Engineer: The target is an HTH gntR-type domain-containing protein from Microvirga aerophila, possibly just one domain of it, and the binder is a nanobody. How does the starting design sit?

Target: MINLPYTPHHLIPPEYVEAQRRLYEKFVLAGPHVIFTIPEVTAELGIPKHQVRFAFNYLHSHGLIMDDGKAGNAIAWRLKQ

Starting design: QVQLVESGGGLVQAEGSLRLSCLVSGDVSSNYHPGWYRQAPGKQREFVARIGSRGRIEYADSVRGRFTISKDNSKKTLYLQMGSLQPEDTAVYYCRLLWGFSYWGQGTQVTVSS

This is the structural model for those sequences.
Amino acid sequence: MINLPYTPHHLIPPEYVEAQRRLYEKFVLAGPHVIFTIPEVTAELGIPKHQVRFAFNYLHSHGLIMDDGKAGNAIAWRLKQ
Amino acid sequence: QVQLVESGGGLVQAEGSLRLSCLVSGDVSSNYHPGWYRQAPGKQREFVARIGSRGRIEYADSVRGRFTISKDNSKKTLYLQMGSLQPEDTAVYYCRLLWGFSYWGQGTQVTVSS
């Protein structure tokens, strides 16, 4: 299990915190060369899209992932080195 | 519907070369992100190479300098030129195309003998 490298705000619901941790773990295990989109991660993890989008936004706001351009109508995201 | 078909796999001697092809069919815009992955028996699928945003090319450390990814937009084909092949490169190689979702081919077997 790979833990978040930041302390989530205490008002964030536990399921949103776990979505962030699972997303971060996915990026770390895949490495900085691999890209993902919100739609495909939503389908793969089987959790509500709004939790996945929140997780992407939170990781991005903490400088952990970066925009690697558009992939169709979605943003391709990668782990920031 | 986007479909990917890999070809060019086979049996090759160590230090040999092989060229994989991935034919892209379907209606995709030019902003797709193509790449190659591989999976050896009993292991997780791993990244090999991709063409990123603005044409930047990325390789796994294990293949950098030996493999070359390229594409031919007129033929809608992604290539992986594999040189200096070693037994540890033995795997099923998959083409991936990220365009909204990920699209994957069925894979092509590469076997490198001593």

Analyst: Numbering runs sequentially along each chain, without an antibody scheme. The binder's framework and CDR2 meet the target's His33–Ile35 loop and strand residue Asp68. CDR3 runs across target Ile35–Thr37 to helical Pro39 and Glu40, and joins CDR1 against the target's Lys70–Gly72 stretch. These structures, like every binding outcome here, are computed rather than measured.

Engineer: That is our first reference, and round one makes two CDR3 swaps, Leu98→Asn/Ser102→Tyr. Leu98 rests against target Ile35, Phe36, Thr37 and Ala71, while Ser102 hydrogen-bonds to target Glu40. Which way, if any, does predicted binding move?

Analyst: Sharply downward, with no reliable docking arrangement. A polar amide may suit that largely nonpolar patch poorly, but Tyr102 could equally be responsible.

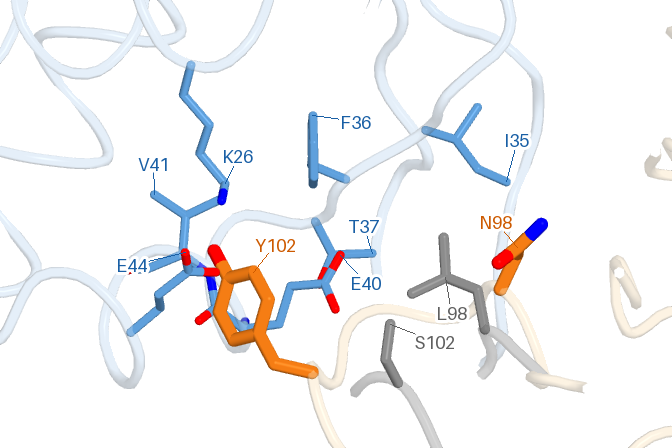
Leu98→Asn/Ser102→Tyr overlaid on the earlier pose near target Ile35, Thr37 and Glu40, with old side chains gray, new ones orange and target residues blue. Here and below, any dashes link polar atoms that lie close in one sampled model; the text follows the consensus of the predictions, so the two can differ.

Engineer: Next is Asn31→Arg/Leu98→Phe. Asn31, in CDR1, touches target Gly72 and hydrogen-bonds to its backbone, and Leu98 covers the Ile35 patch. Is binding worse or better?

Analyst: Far worse in the prediction, and the binder's placement becomes uncertain. Both replacements are larger, so crowding is plausible at either position.

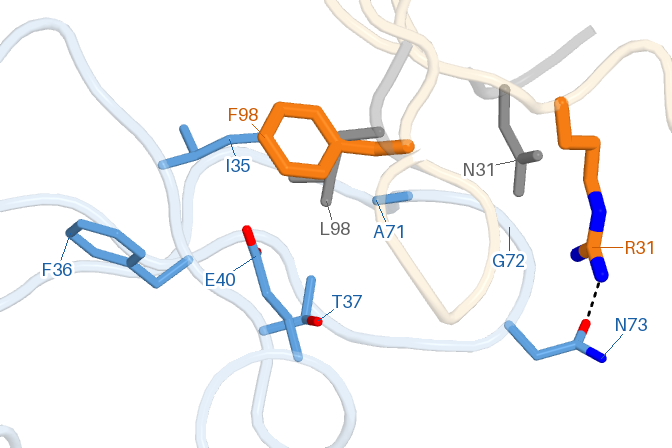
Asn31→Arg/Leu98→Phe with target Ile35, Ala71 and Gly72.

Engineer: What about Glu58→Val/Leu98→Val? Leu98 sits on that same patch. Glu58, in CDR2, hydrogen-bonds to target His33 and pairs with Arg78, but lies near the target's negative Asp68. What's the verdict?

Analyst: Favorable: stronger predicted binding, so this becomes the reference. Val58 leans on target His33, and Val98 on Ile35. Relief from charge repulsion may outweigh the lost salt bridge, or the smaller residue at 98 may fit more easily. The pair doesn't separate these explanations.

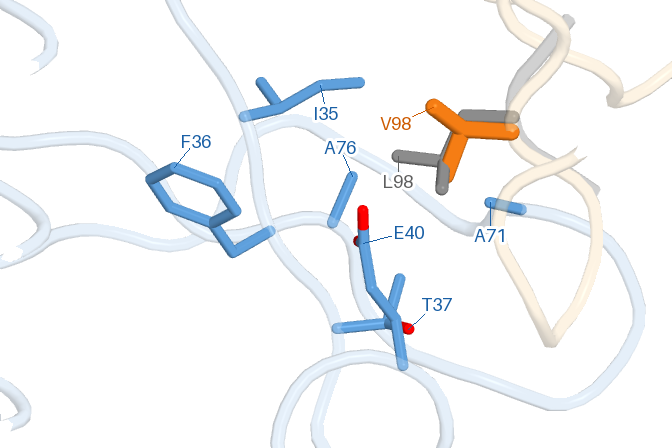
Leu98→Val with target Ile35, Phe36, Thr37 and Ala71.

Engineer: Now Val98→Phe/Phe101→Trp. Val98 contacts target Ile35, and Phe101 lies against Pro39 and Ala43 on the target's helix. Is affinity expected to increase?

Analyst: No, a large decrease is expected, without a trustworthy pose. Both designs with Phe98 fare badly, suggesting limited room there, though each carries another swap.

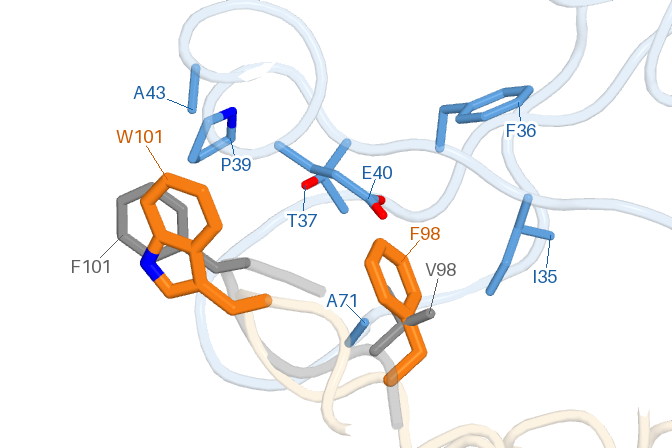
Val98→Phe/Phe101→Trp with target Ile35, Pro39 and Ala43.

Engineer: Trp99→Asp replaces a CDR3 ring that rests on target Gly72. Does it reduce affinity?

Analyst: No, predicted affinity rises, and Asp99 is carried forward. It hydrogen-bonds to the Gly72 backbone, while binder His33 gains contact with target Lys70, and Val98 with Ala71. Glycine offers a big ring little to grip, so a short polar partner for its backbone probably fits better.

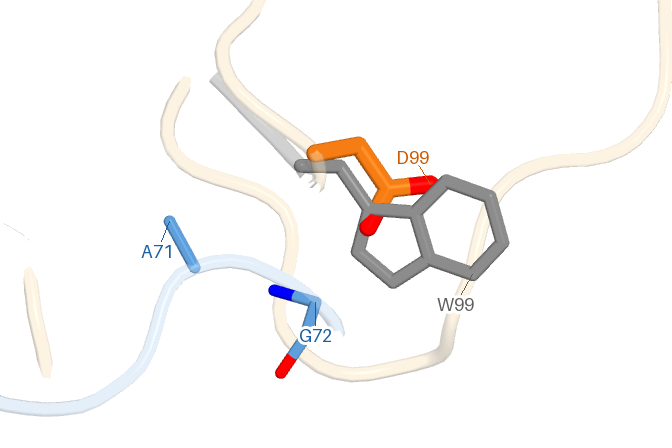
Trp99→Asp with target Ala71 and Gly72.

Engineer: In CDR1, Ser29 only grazes target Gly72. In what direction, if any, would Ser29→Asp move binding?

Analyst: Downward, as modelled. Asp29 makes fuller contact with Gly72, but binder Asp99 loses its hydrogen bond there. The two carboxylates may interfere with each other around the same loop.

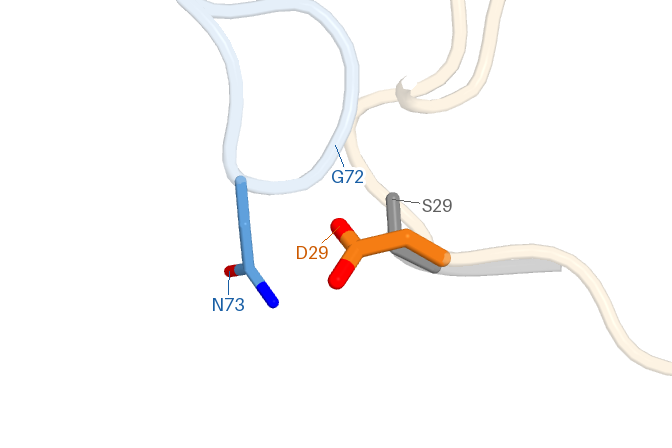
Ser29→Asp with target Gly72 and Asn73.

Engineer: Take Arg50→Lys/Arg96→Met/Phe101→Ser. Arg50 hydrogen-bonds to the target's His33 backbone and forms a salt bridge with Asp68, though near positive Arg78. Arg96 does likewise with the target's Ile35 backbone and Glu40, and Phe101 touches Pro39. Worse or better?

Analyst: Predicted binding is much worse, and no convincing complex emerges. Lysine keeps the charge but lacks arginine's broad hydrogen-bonding head, methionine has no charge, and serine gives up the ring. Any of these could matter.

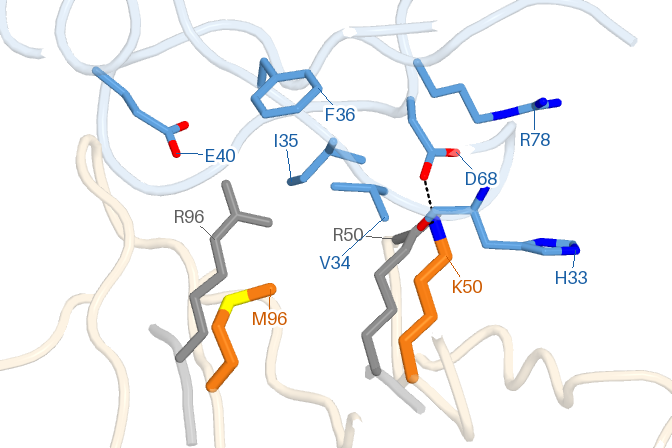
Arg50→Lys/Arg96→Met with target His33, Ile35, Glu40 and Asp68.

Engineer: Asp99→Ser changes the residue that hydrogen-bonds to the target's Gly72 backbone. What's the binding verdict?

Analyst: Unfavorable: weaker predicted binding. Ser99 merely brushes target Ala71 and Gly72, and new contacts from binder Asn31 don't compensate. Simply being smaller than tryptophan seems insufficient, and aspartate's reach or charge probably helps.

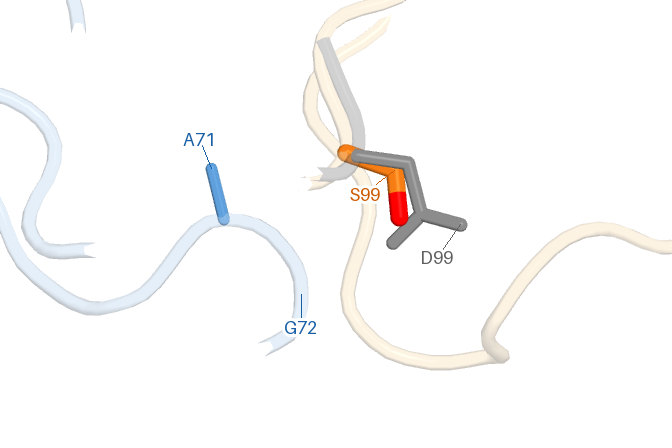
Asp99→Ser with target Ala71 and Gly72.

Engineer: Then comes His33→Met/Ser102→Tyr. The binder's His33 lies against target Ile35, Lys70 and Ala71 and hydrogen-bonds to the Lys70 backbone. Ser102 hydrogen-bonds to target Glu40. Should we expect higher affinity?

Analyst: No, a steep drop is expected. Met33 spreads onto target Gly69 and Ala76, and Tyr102 still touches Glu40, but neither keeps its hydrogen bond. Broader contact apparently cannot replace those polar links, though their separate importance is unresolved.

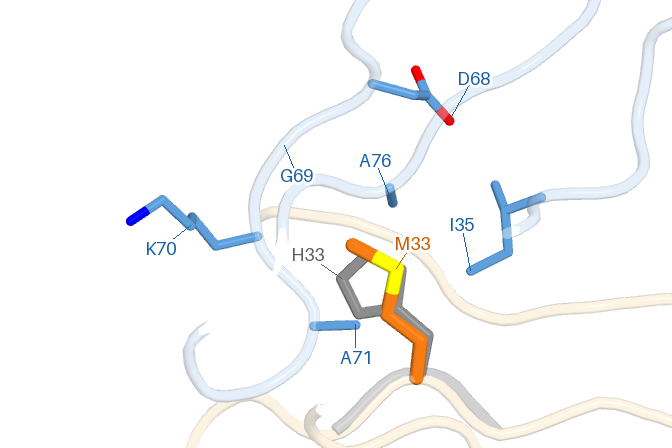
His33→Met with target Ile35, Gly69, Lys70, Ala71 and Ala76.

Engineer: Consider Arg50→Trp/Gly100→Leu. Arg50 holds target Asp68 and the His33 backbone, while Gly100 uses its own backbone to bond with target Thr37 and Ala71. Does the pair reduce affinity?

Analyst: Yes, computed affinity falls heavily, and the pose is unreliable. Tryptophan cannot form the salt bridge, and leucine may disturb the CDR3 backbone. Either could explain it.

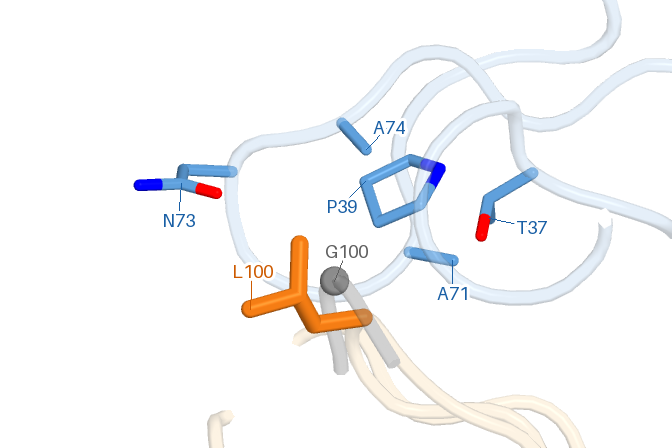
Gly100→Leu with target Thr37, Ala71, Asn73 and Ala74.

Engineer: His33→Asn/Ser53→Tyr/Gly100→Asn touches every CDR. Binder His33 meets target Ile35, Lys70 and Ala71, Ser53 hydrogen-bonds to the target's Asp68 backbone, and Gly100 bonds to Thr37 and Ala71. Which way does binding go?

Analyst: Upward in the prediction, making this the reference. Asn33 retains the hydrogen bond to the target's Lys70 backbone, and Tyr53 lies over Gly69 and Lys70. Asn100 keeps the main-chain bonds and adds bonds to the backbone of target Asn73 and Ala74. Binder Asn31 also engages Lys70 and Gly72 more fully. A closer fit along this stretch may explain the gain, but no single swap can claim it.

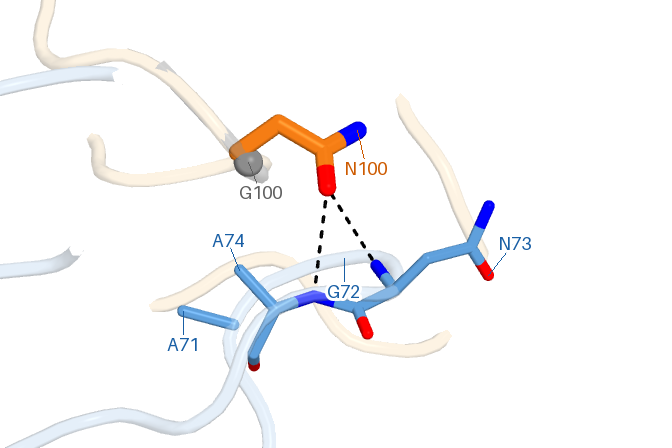
Gly100→Asn with target Ala71, Gly72, Asn73 and Ala74.

Engineer: Arg96→Ala shortens the side chain linking to target Glu40 and the Ile35 backbone. Is binding worse or better?

Analyst: Far worse by prediction, with no dependable placement. Alanine can make neither link, and as the only swap it marks Arg96 as a likely anchor.

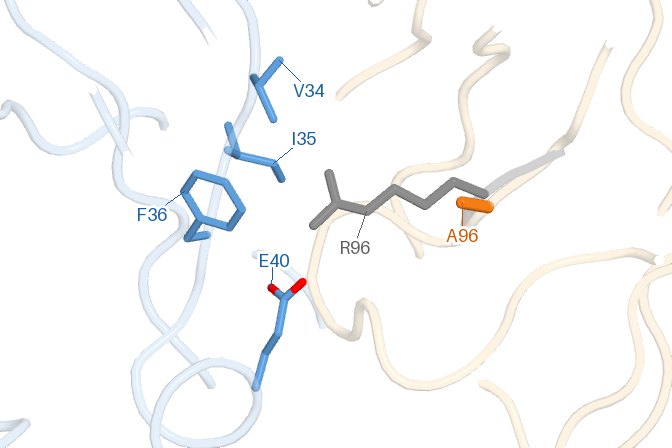
Arg96→Ala overlaid on the earlier pose near target Ile35 and Glu40.

Engineer: Asn100→Gly restores the starting residue, removing the side chain that reaches target Gly72, Asn73 and Ala74. What's the verdict?

Analyst: Indifferent: no real change in predicted binding, and the reference keeps Asn100. Glycine preserves the backbone bonds to target Thr37 and Ala71, so the side-chain bonds seem to add little. That points to Asn33, Tyr53 or both for the earlier gain.

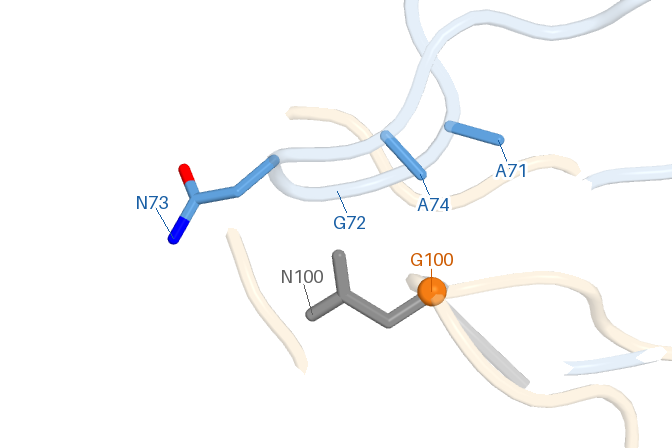
Asn100→Gly with target Ala71, Gly72, Asn73 and Ala74.

Engineer: Now Ser29→Thr/Arg50→Pro/Val98→Ile. Ser29 skims target Gly72, Arg50 grips Asp68 and the His33 backbone, and Val98 contacts Ile35 and Ala71. Is an increase in affinity expected?

Analyst: No, a large decrease is expected. Thr29 settles against Gly72 and Ile98 keeps valine's partners, but Pro50 hardly reaches target His33. The salt bridges to Asp68 from binder positions 50 and 56 both disappear. Proline is the likeliest cause, though it isn't isolated.

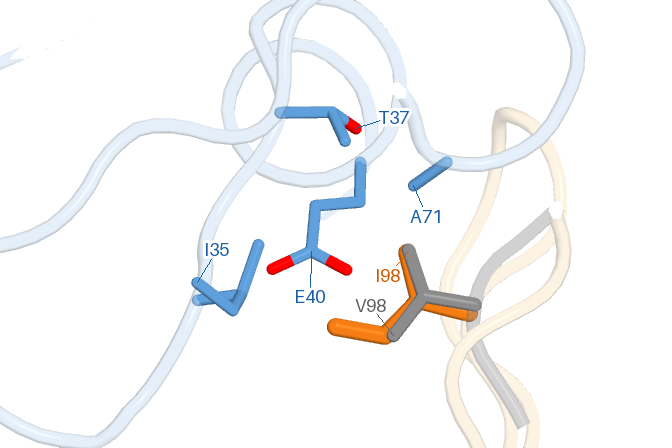
Val98→Ile with target Ile35, Thr37 and Ala71.

Engineer: Asn31 touches target Lys70 and hydrogen-bonds to the Gly72 backbone. Does Asn31→Asp reduce affinity?

Analyst: No, modelled affinity holds about steady, and Asn31 stays. Asp31 gains a salt bridge with Lys70 and keeps the main-chain bond to Gly72, but the side-chain bonds to Gly72 from binder positions 31 and 99 are lost. The gain and losses may cancel.

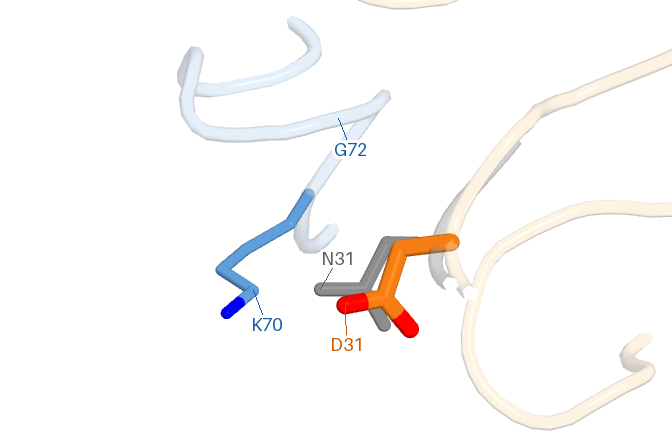
Asn31→Asp with target Lys70 and Gly72.

Engineer: Arg50→Glu reverses a charge that pairs with target Asp68 but sits near Arg78, and replaces the partner of the target's His33 backbone. In what direction does binding move?

Analyst: Steeply downward in the prediction. Glu50 makes only glancing contact with target His33 and Ile35 and forms no bridge to Arg78. Arginine's bonds appear to be worth far more than any repulsion it suffers.

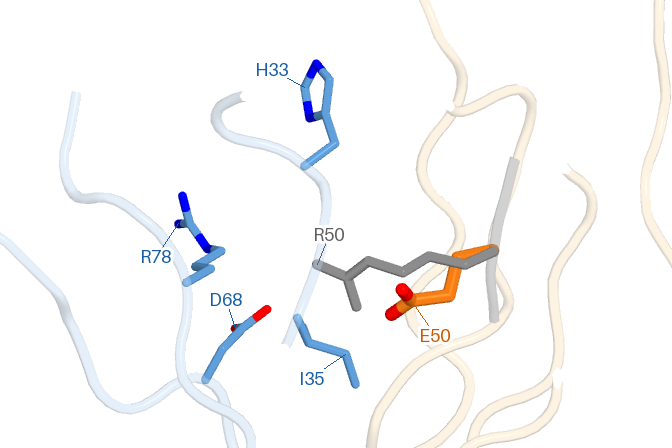
Arg50→Glu with target His33, Ile35, Asp68 and Arg78.

Engineer: In Tyr53→Arg/Ser102→Gly, the old tyrosine covers target Gly69 and Lys70, and the serine hydrogen-bonds to Glu40. Worse or better?

Analyst: Much worse, as predicted binding goes. Arg53 scarcely meets Gly69, Gly102 all but loses Glu40, and binder Asn33 slips off target Ala71. A positive charge may be unwelcome beside Lys70, but the missing serine bond could matter as much.

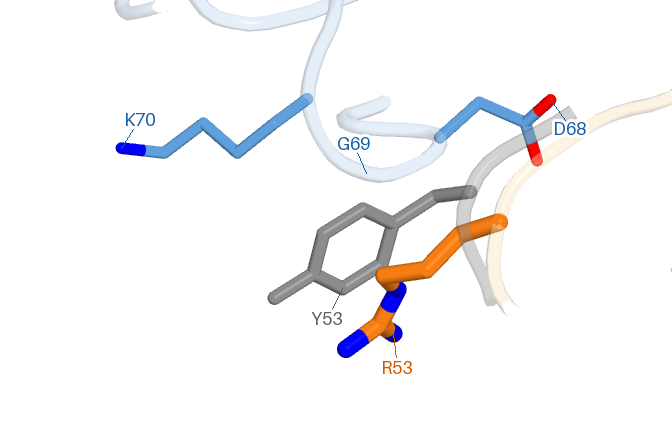
Tyr53→Arg with target Asp68, Gly69 and Lys70.

Engineer: Asn33 rests on target Ile35 and Ala71 and hydrogen-bonds to the Lys70 backbone. What's the verdict on Asn33→Phe?

Analyst: Unfavorable: predicted binding weakens. The ring extends its contact to target Lys70 and Ala76 but cannot make the hydrogen bond. Histidine and asparagine both make it and methionine doesn't, so this position probably values that bond over nonpolar bulk.

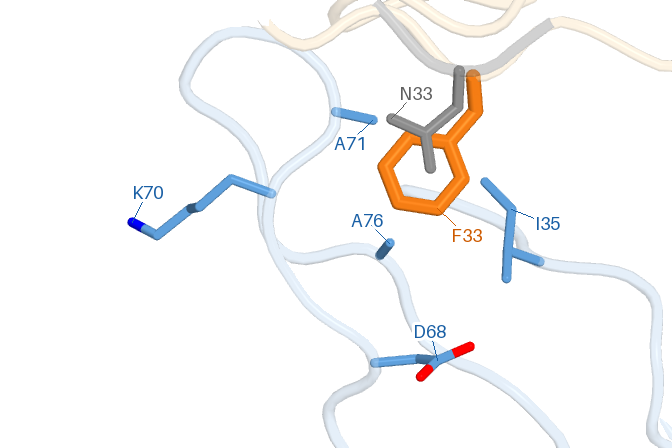
Asn33→Phe with target Ile35, Lys70, Ala71 and Ala76.

Engineer: Which design comes out best overall?

Analyst: The reference from round eleven, carrying His33→Asn/Ser53→Tyr/Glu58→Val/Leu98→Val/Trp99→Asp/Gly100→Asn. It is predicted to bind far better than the start, with a confidently modelled interface.

Final design: QVQLVESGGGLVQAEGSLRLSCLVSGDVSSNYNPGWYRQAPGKQREFVARIGYRGRIVYADSVRGRFTISKDNSKKTLYLQMGSLQPEDTAVYYCRLVDNFSYWGQGTQVTVSS

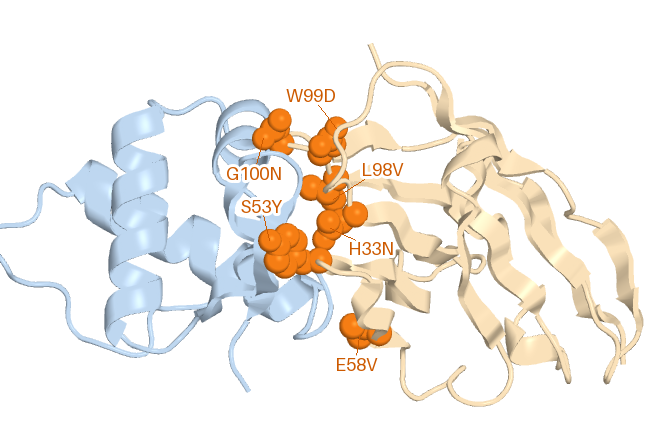
The whole final complex, with the target pale blue, the binder pale orange and side chains that differ from the start as orange spheres.

Engineer: So what does this target want from a binder?

Analyst: The predictions favor arginines at binder positions 50 and 96, each pairing with a target acid, Asp68 or Glu40, while bonding to the backbone of the target's His33–Ile35 loop. Along the target's Lys70–Gly72 stretch, they favor compact polar side chains: Asn33, Asp99, and asparagine or aspartate at 31. Position 100 seems to work through its backbone, accepting glycine or asparagine.

With less certainty, since these positions change only alongside others, they favor valine at 58 and 98, Tyr53 over target Gly69 and Lys70, Phe101 against Pro39, and Ser102 bonded to Glu40. Binder Tyr37 and Phe47 rest on target Val34 but are never varied.

The predictions argue against replacing either arginine, adding an acid at 29, putting large rings at 33, 99 or probably 98, and trading the hydrogen bonds at 33 or 102 for bulk.